This page concerns the target methylated-DNA--[protein]-cysteine S-methyltransferase, from Bacillaceae.

Target sequence: MSYTSNLETPLGNVQITATDQFITSILFGEMLPNNDNTITDLARTQLEAYFSGELTNFQLPLATNGTAFQQRVWEQVNQIPYGSSSFYSTVAEGAGNGRAVRAAASAVGRNTFAIVVPCHRVVGRNGIVTGYRWEPWRKNWLLEFEQQRSR

Starting binder sequence: QNISYFNQKQGKGSGYLSKELAKAYKKLILRALKKGDIEKVFKIVEIILAMFPGSKEAVIEIVIEAMAEYKKEKQ

Predicted complex (target, then binder):
């Protein structure tokens, strides 16, 4: 059974979808009809704390869907600390193929867990912000928000 | 289908419930108490303990604090 919840944020509405055991997606998008459960409540509560500046590390049960390489990419992304960034090339190398930078960038862009799997923290060389699945302005916002709160 | 499951864990203190998360879970439990949804309180506790097996005492303390706060607000 699929459950849905919404959270209004400074970046617009965030949709949260889950099973009775796992979060299946977290996306910026139009408000969905609410059909929440405990799992969507967990995610929404942590996202509330994140936007209030009270939470820097998410701990949620996620169900990812992708190839073995894509999942290794998301695991590398997930290790990037709050308030920090990493390069697409570094993520590709950590995922087992440093030459596959384009494929790693594609996998980063296919992330279905906004904020929680922190693809906004992956940048081009020299810190230049490049694409983001949910528009570059949200990526810039998240990077600035986290940097201002990091020491 | 290439579906994979993983629990999100980052940084030092993996397996322990941070103060930040404890506050978030207390708010969630309090919301469930205000709705009279005791079954949800047990479900929340079950999920937290599955994710943080070493945090039983911290989870109990969160529940006690939320119950105390609920009783105070009810007055």
């Amino acid at each position: 059974m699929s459950y849905t919840s919404n959270l209004e944020t400074p970046l617009g509405n965030v949709q949260i979808t889950a099973t009775d055991q796992f979060i299946t997606s977290i996306l910026f998008g139009e408000m969905l009809p609410n059909n929440d459960n405990t799992i969507t409540d967990l995610a929404r509560t942590q996202l509330e704390a994140y936007f209030s500046g009270e939470l820097t590390n998410f701990q949620l049960p996620l169900a990812t869907n992708g190839t073995a390489f894509q999942q290794r990419v998301w695991e590398q992304v997930n290790q990037i600390p709050y308030g920090s960034s990493s390069f697409y090339s570094t993520v590709a190398e950590g995922a087992g193929n440093g030459r596959a930078v384009r494929a790693a960038a594609s996998a980063v862009g296919r992330n279905t867990f906004a904020i929680v799997v922190p693809c906004h923290r992956v940048v081009g060389r020299n810190g230049i912000v490049t694409g983001y699945r949910w528009e570059p302005w949200r990526k810039n916002w998240l990077l600035e928000f986290e940097q201002q709160r990091s020491r | 289908q290439n579906i994979s499951y993983f629990n999100q864990k980052q940084g030092k203190g993996s397996g322990y419930l941070s103060k930040e998360l404890a506050k978030a879970y207390k708010k969630l439990i309090l919301r469930a108490l205000k709705k009279g949804d005791i079954e949800k309180v047990f479900k929340i506790v079950e999920i937290i303990l599955a994710m943080f097996p070493g945090s039983k005492e911290a989870v109990i303390e969160i529940v006690i604090e939320a119950m105390a706060e609920y009783k105070k607000e009810k007055q």

Every binding label here, like every structure, comes from computation and not from laboratory measurement.

Q8->N, binder against the target: predicted binding was about unchanged from the best design so far, which at this point was the starting design. The mutation was not carried forward. Residue 8 of the binder sits in the loop after its first strand. Q8 had only grazed the target's Q59, whereas N8 rested against the target's F58 and paired with it backbone to backbone. The binder's E20 lost one hydrogen bond, to the backbone of the target's T56. That loss may have offset the gain, though the contacts don't settle it.

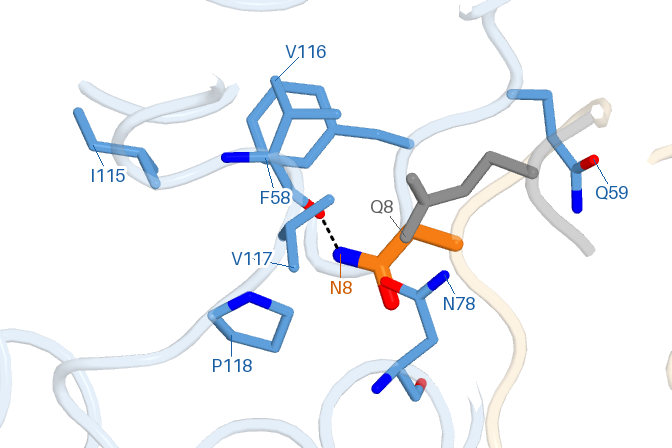
Close-up of Q8->N, with the old side chain in gray, the new one in orange and target residues including F58, Q59 and N78 in blue. Only one of the repeated predictions is pictured each time, with dashes for its possible hydrogen bonds; the discussion ignores those that don't recur across predictions.

Upon E20->S, the complex with the target was predicted to form about as readily as with the best design so far, so E20 stayed. This residue is on the binder's first helix. The glutamate had lain against the target's E54 and L55 and hydrogen-bonded to T56, both to its backbone and to its side chain. The much shorter serine made neither hydrogen bond and only skimmed E54 and L55. Since so much contact went at so little predicted cost, the site probably contributed little; a glutamate next to the target's like-charged E54 may never have been ideal.

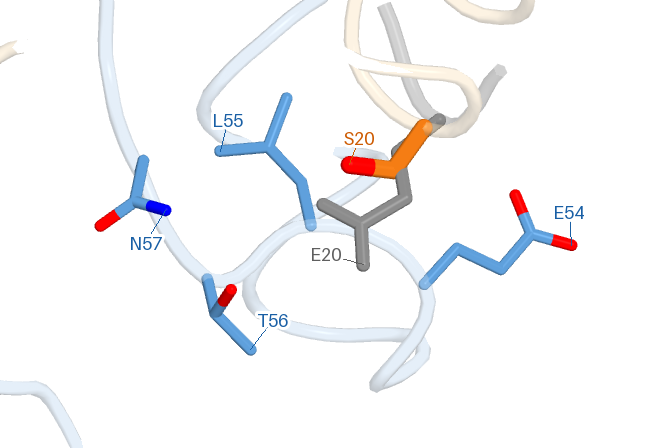
Close-up of E20->S, with the target's E54, L55, T56 and N57.

Following Y25->F, this binder was predicted to bind the target far more strongly than the best design so far, and the mutation was carried forward. Residue 25 is on the binder's first helix, facing the target's L42. The two side chains differ only by the tyrosine's hydroxyl. Y25 had touched L42 and hydrogen-bonded to the target's Q46; F25 kept the L42 contact and gave up the hydrogen bond. A likely reading is that a purely greasy ring suits the ground beside L42 better than one carrying a polar group, even at the price of that bond.

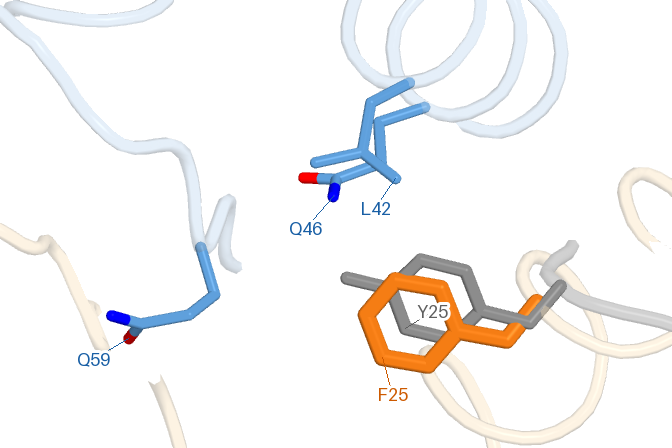
Close-up of Y25->F, with the target's L42, Q46 and Q59.

According to the structural model, the combination of K27->R, R31->K and K43->Y greatly decreased predicted binding to the target, and all three mutations were dropped. Residues 27 and 31 are on the binder's first helix, 43 on its second. R27 kept the salt bridge to the target's E54 that K27 had made. K31 lost R31's salt bridge to E48 and its hydrogen bond to T45, and was left near the like-charged R44 of the target. Y43 merely grazed T38, where K43 had rested firmly. The binder's K23 also lost its salt bridge to E54, while E20 gained contact there. The lost charge pairing at 31 may have hurt, but the three mutations can't be separated.

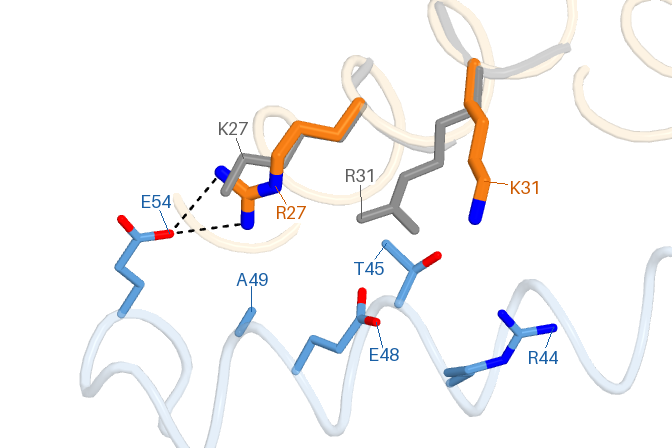
Close-up of R31->K and K27->R, with target residues including R44, T45, E48 and E54.

The K9->P mutant would presumably show predicted binding about on par with the best design so far, and K9 was retained. Residue 9 is in the binder's loop after the first strand. K9 had leaned on the target's N57, while P9 leaned on N78 instead. Nearby, the binder's Q8 lost a hydrogen bond to the backbone of the target's V116, and E20 picked up contact with E54. One neutral neighbor was swapped for another, so the lysine's charge was probably not doing much here.

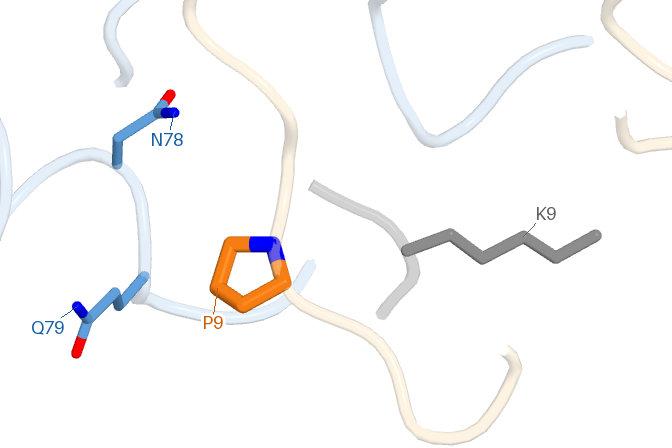
Close-up of K9->P, with the old binder laid onto the new pose and the target's N78 and Q79 drawn.

In silico, the predicted affinity of the mutant carrying L21->Q and I44->L fell far below that of the best design so far, and neither mutation was kept. Residue 21 is on the binder's first helix, where L21 had nestled against the target's Q46, L55 and Q59. Residue 44, on the second helix, had only brushed T38. Neither new side chain could be placed reliably in the model. Exchanging a greasy leucine for a polar glutamine next to L55 is a plausible cause, but this mutant doesn't separate it from the change at 44.

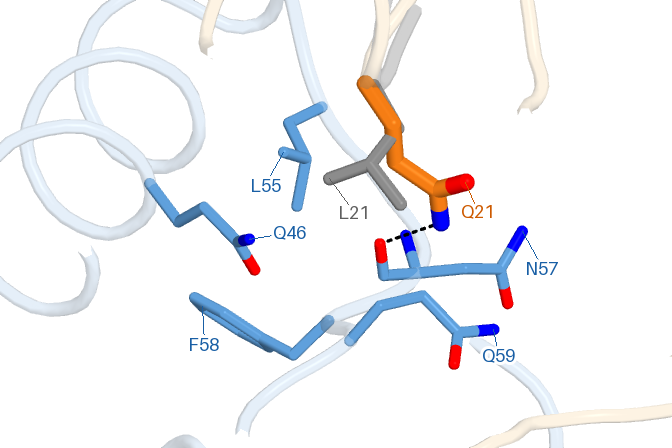
Close-up of L21->Q, with target residues including Q46, L55, F58 and Q59.

S4->M with K9->P, binder against the target: about no change in predicted binding from the best design so far, and neither mutation was adopted. Residue 4 is on the binder's first strand. S4 had only skimmed the target's L62 and T64, while the larger M4 reached F22. P9 stayed against N57, as K9 had. Elsewhere the binder's F6 lost its contacts with L62 and V117, and Q8 lost its hydrogen bond to the backbone of V116. The new methionine contact was perhaps paid for by those losses on the same stretch of the binder.

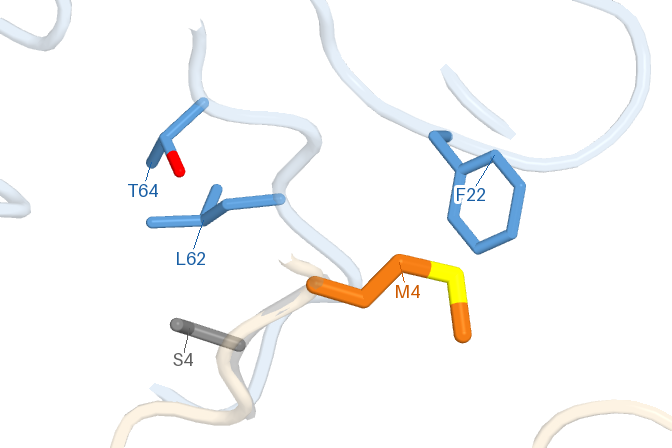
Close-up of S4->M, with the target's F22, L62 and T64.

Upon L21->Q, made this time on its own, the complex with the target was predicted to form far less readily than with the best design so far, and L21 stayed. Q21 still touched the target's Q59 but no longer rested on Q46 or L55. The binder's Y5, on the first strand, also lost its contact with P61. Here the mutation at 21 stood alone, so it was enough for a large predicted drop. The likely reason is polarity: the glutamine doesn't replace the leucine's greasy contact with L55.

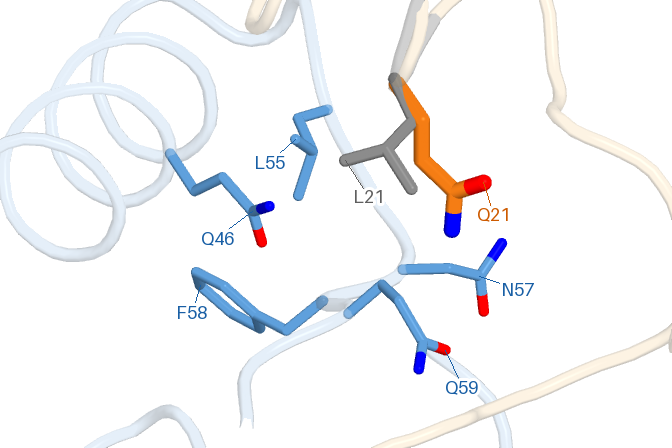
Close-up of L21->Q on its own, with target residues including Q46, L55, F58 and Q59.

Following F6->V, Q10->E and F52->N, this binder was predicted to bind the target more strongly than the best design so far, and all three mutations were carried forward. Residue 6 is on the first strand, 10 in the loop after it, and 52 in the loop after the second helix. V6 only skimmed L60 and L62, where F6 had covered L62, N78 and V117. E10 brushed Q79, where Q10 had held no steady contact. N52 hydrogen-bonded to the target's Q59, which F52 had simply lain against. The binder's K40 and K43 gained contacts with T38 and the backbone of D20, while K27 lost its salt bridge to E54 and I47 its contact with T38. The new bond to the polar Q59 may have helped, but the predicted gain belongs to the set.

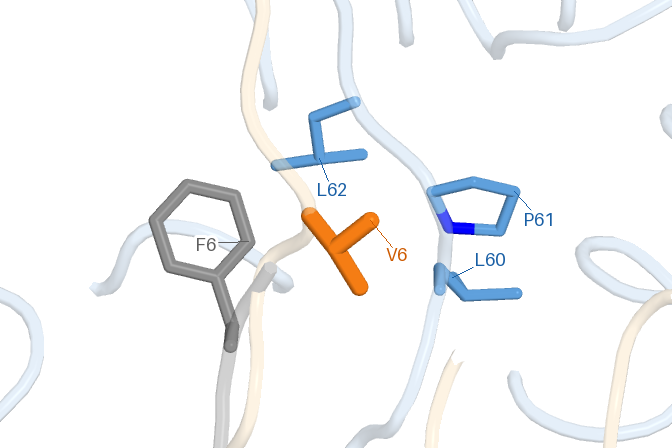
Close-up of F6->V, with the old binder laid onto the new pose and the target's L60, P61 and L62 drawn.

According to the structural model, the combination of Y5->T, V6->F and E20->N left predicted binding to the target about where it was with the best design so far, and none of the three was kept. T5 touched F22 but lost Y5's backbone pairing with L62. F6 regained a wide spread of contacts, with L62, T64, W74, E75, N78 and V117. N20 stayed against E54 and hydrogen-bonded to its backbone, but left L55. More contact at position 6 brought no net predicted gain, perhaps because the lost strand pairing cancelled it.

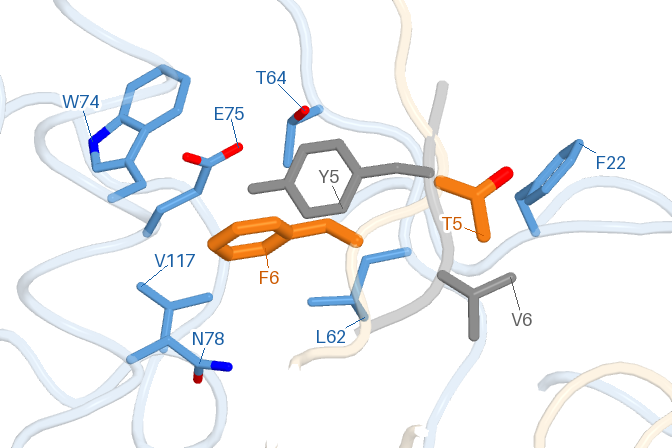
Close-up of V6->F and Y5->T, with target residues including F22, L62, W74 and V117.

The L28->V mutant was predicted to show stronger binding than the best design so far, and the mutation was carried forward. Residue 28 is on the binder's first helix. L28 had rested on the target's D41 and L42; the smaller V28 kept both and added T45. Around it, the binder's K27 also met T45, R31 formed a salt bridge with D41, and L21 reached F58, while I47 lost I39. The smaller side chain probably let the helix settle more closely here, which would fit the contacts gained by its neighbors.

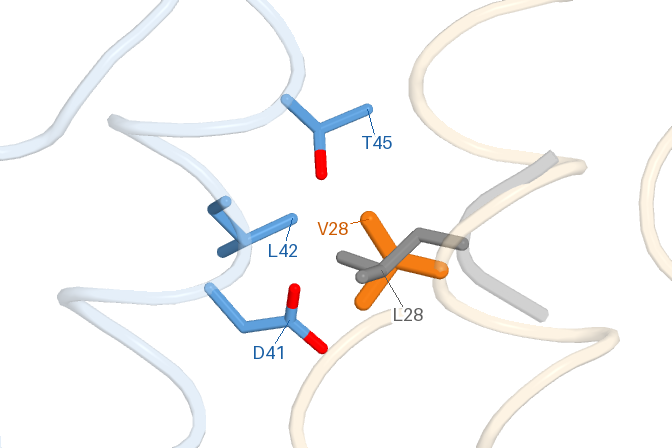
Close-up of L28->V, with the target's D41, L42 and T45.

In silico, the predicted affinity of the mutant with S4->M and M51->T improved over the best design so far, and both mutations were carried forward. M4, on the first strand, kept S4's backbone pairing with the target's L62 and added contacts with L62, T64, E75, N78 and V117. T51, on the second helix, held on to Q59 and L60, added P61, and gained a hydrogen bond to Q59. The binder's N2, V6 and Q8 also gained contacts, with T64, N78 and F58, while L21 lost F58. The larger, greasy methionine and the small polar threonine both seem suited to their surroundings, though their shares can't be told apart.

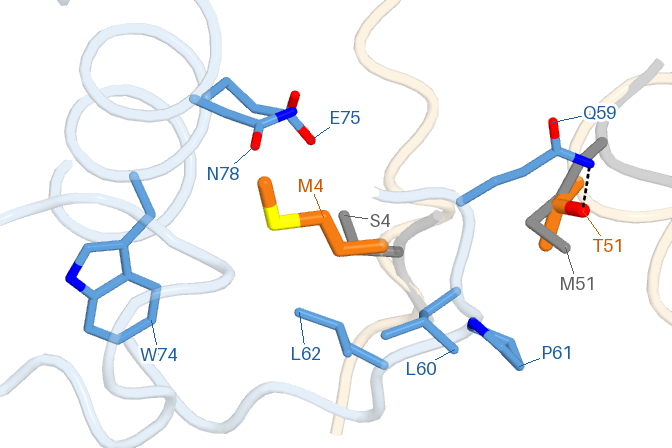
Close-up of S4->M and M51->T, with target residues including Q59, L60, L62, E75 and N78.

K23->H, binder against the target: predicted binding was about unchanged from the best design so far, and K23 stayed. This residue is on the binder's first helix, where the lysine had formed a salt bridge with the target's E54. The histidine, which is mostly uncharged at neutral pH, made no lasting contact. The salt bridge was therefore probably worth little to the predicted binding.

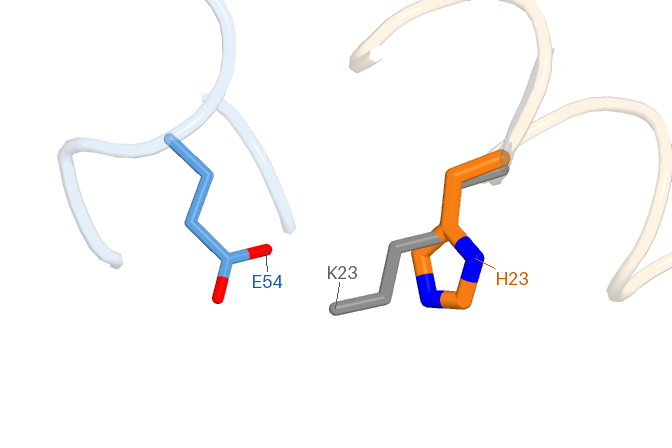
Close-up of K23->H, with the target's E54.

Upon N2->S, M4->N and E10->D, the complex with the target was predicted to form less readily than with the best design so far, and all three mutations were dropped. N2 had paired backbone to backbone with T64, and S2 only grazed T64 and N65. M4 had paired with L62 and covered L62, T64, E75, N78 and V117; N4 kept none of this and touched F22 instead. E10 had lain against N57 and hydrogen-bonded to the backbone of Y82, while the shorter D10 held nothing steadily. Loss of the strand pairing is a likely contributor, but the mutations came together.

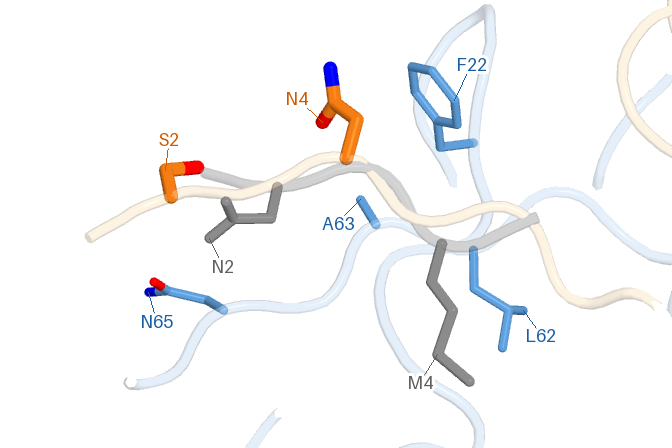
Close-up of M4->N and N2->S, with the old binder laid onto the new pose and the target's F22, L62, A63 and N65 drawn.

Following Q1->N, this binder was predicted to bind the target about as strongly as the best design so far, and Q1 was retained. Residue 1 is at the very start of the binder. Both side chains are polar amides, and both only brushed the target's T64. With so little contact before or after, there was probably little to gain or lose.

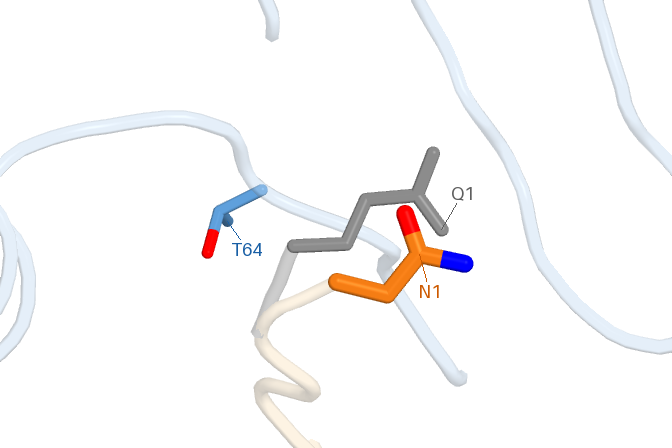
Close-up of Q1->N, with the target's T64.

According to the structural model, E10->D together with N52->L greatly decreased predicted binding to the target, and neither mutation was kept. D10 only skimmed T56 and N57, without E10's hydrogen bond to the backbone of Y82. L52 still lay against Q59 but could not hydrogen-bond to it as N52 had. The binder's M4 lost N78 and V117, and N7 lost Q59, while I3, K40 and I44 gained contacts with A63, D41 and L42. Those two lost hydrogen bonds may explain the drop, though the mutant doesn't say which mattered more.

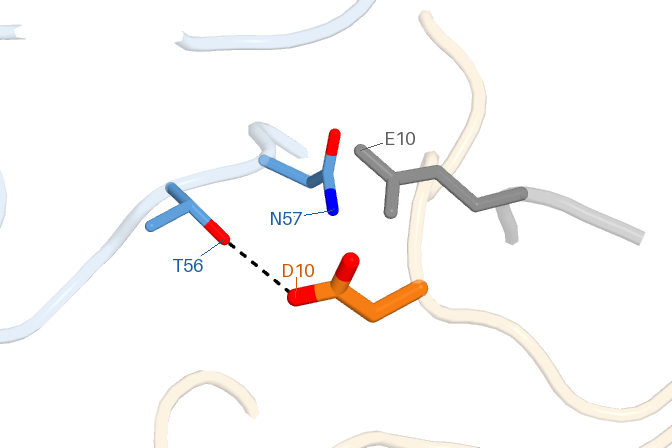
Close-up of E10->D, with the old binder laid onto the new pose and the target's T56 and N57 drawn.

The Q8->R mutant would presumably show predicted binding about on par with the best design so far, and Q8 stayed. By now Q8 was well engaged: it rested on N57 and F58, paired with F58 through its backbone, and hydrogen-bonded to N78 and to the backbones of F58 and V116. R8 gave all that up for a hydrogen bond to N57 and contacts with Q79 and P81. The binder's T51 also lost its hydrogen bond to Q59. The long arginine probably made up for the losses by reaching new partners.

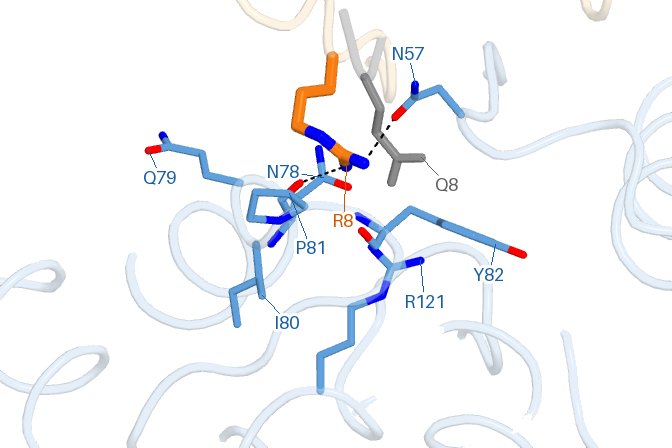
Close-up of Q8->R, with target residues including N57, N78, Q79 and P81.

In silico, the predicted affinity of the mutant with Q8->S, E10->R and L21->F fell far below that of the best design so far, and none of the three was adopted. S8 kept only a hydrogen bond, now to Q59. R10 held no steady contact, losing N57 and the backbone of Y82. F21 still touched Q46 and Q59 but not L55, and the binder's F25 lost both L42 and Q59. The bulkier ring at 21 may have disturbed its neighbor F25, but the three mutations can't be separated.

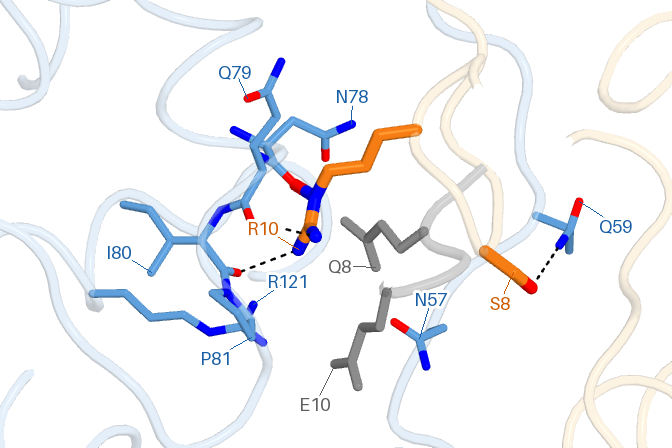
Close-up of Q8->S and E10->R, with target residues including N57, Q59, N78 and P81.

The best design overall was therefore the one that gained S4->M and M51->T, on top of Y25->F, F6->V, Q10->E, F52->N and L28->V. It was predicted to bind far more strongly than the starting design.

Final binder sequence: QNIMYVNQKEGKGSGYLSKELAKAFKKVILRALKKGDIEKVFKIVEIILATNPGSKEAVIEIVIEAMAEYKKEKQ

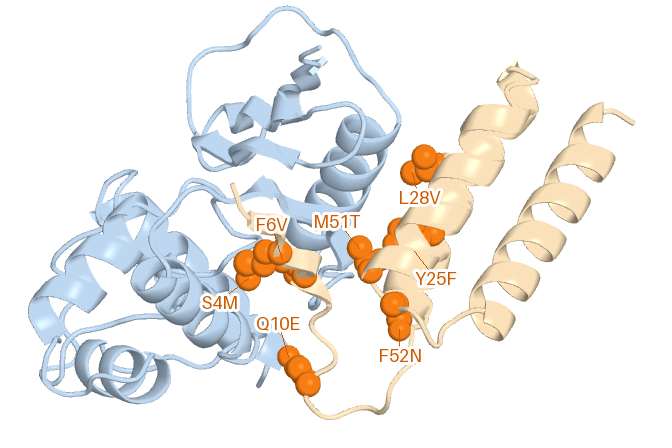
The whole final complex, with the target in pale blue, the binder in pale orange and the side chains that differ from the start as orange spheres.

What the predictions favor for this target is a greasy first helix, a strand paired along the target's edge, and a few well-placed polar groups.

On the first helix, the clearest lessons are at 21, 25 and 28, each supported by a mutation made alone. Position 21 wants leucine against the target's L55: glutamine was predicted to be far worse, and phenylalanine appeared only in a losing combination. Position 25 favors phenylalanine over tyrosine beside L42, and position 28 favors valine over leucine among D41, L42 and T45.

On the first strand, residues 2, 4 and 6 pair through their backbones with the target's T64, L62 and L60. Methionine at 4 adds broad greasy contact; it came with a predicted gain alongside M51->T but not alongside K9->P. At 6, valine was part of a winning set, and returning to phenylalanine within another set brought no gain.

The target's Q59 appears to welcome polar partners, with T51 and N52 both hydrogen-bonding to it in the final design. Glutamate at 10 reaches the backbone of Y82, and its replacements by aspartate or arginine appeared only in losing sets. These three preferences rest on combined mutations and remain tentative.

Positive charge suits the area around D41, where R31 and K40 form salt bridges, though the target's R44 is close by. Changing 27, 31 and 43 together was predicted to be costly, so those residues are best left alone until tested singly.

Positions 1, 9 and 23 tolerated the changes tried, as did 8 with asparagine or arginine and 20 with serine. The things to avoid are a polar side chain at 21, a needless hydroxyl at 25, and judging a mutation by its number of contacts alone.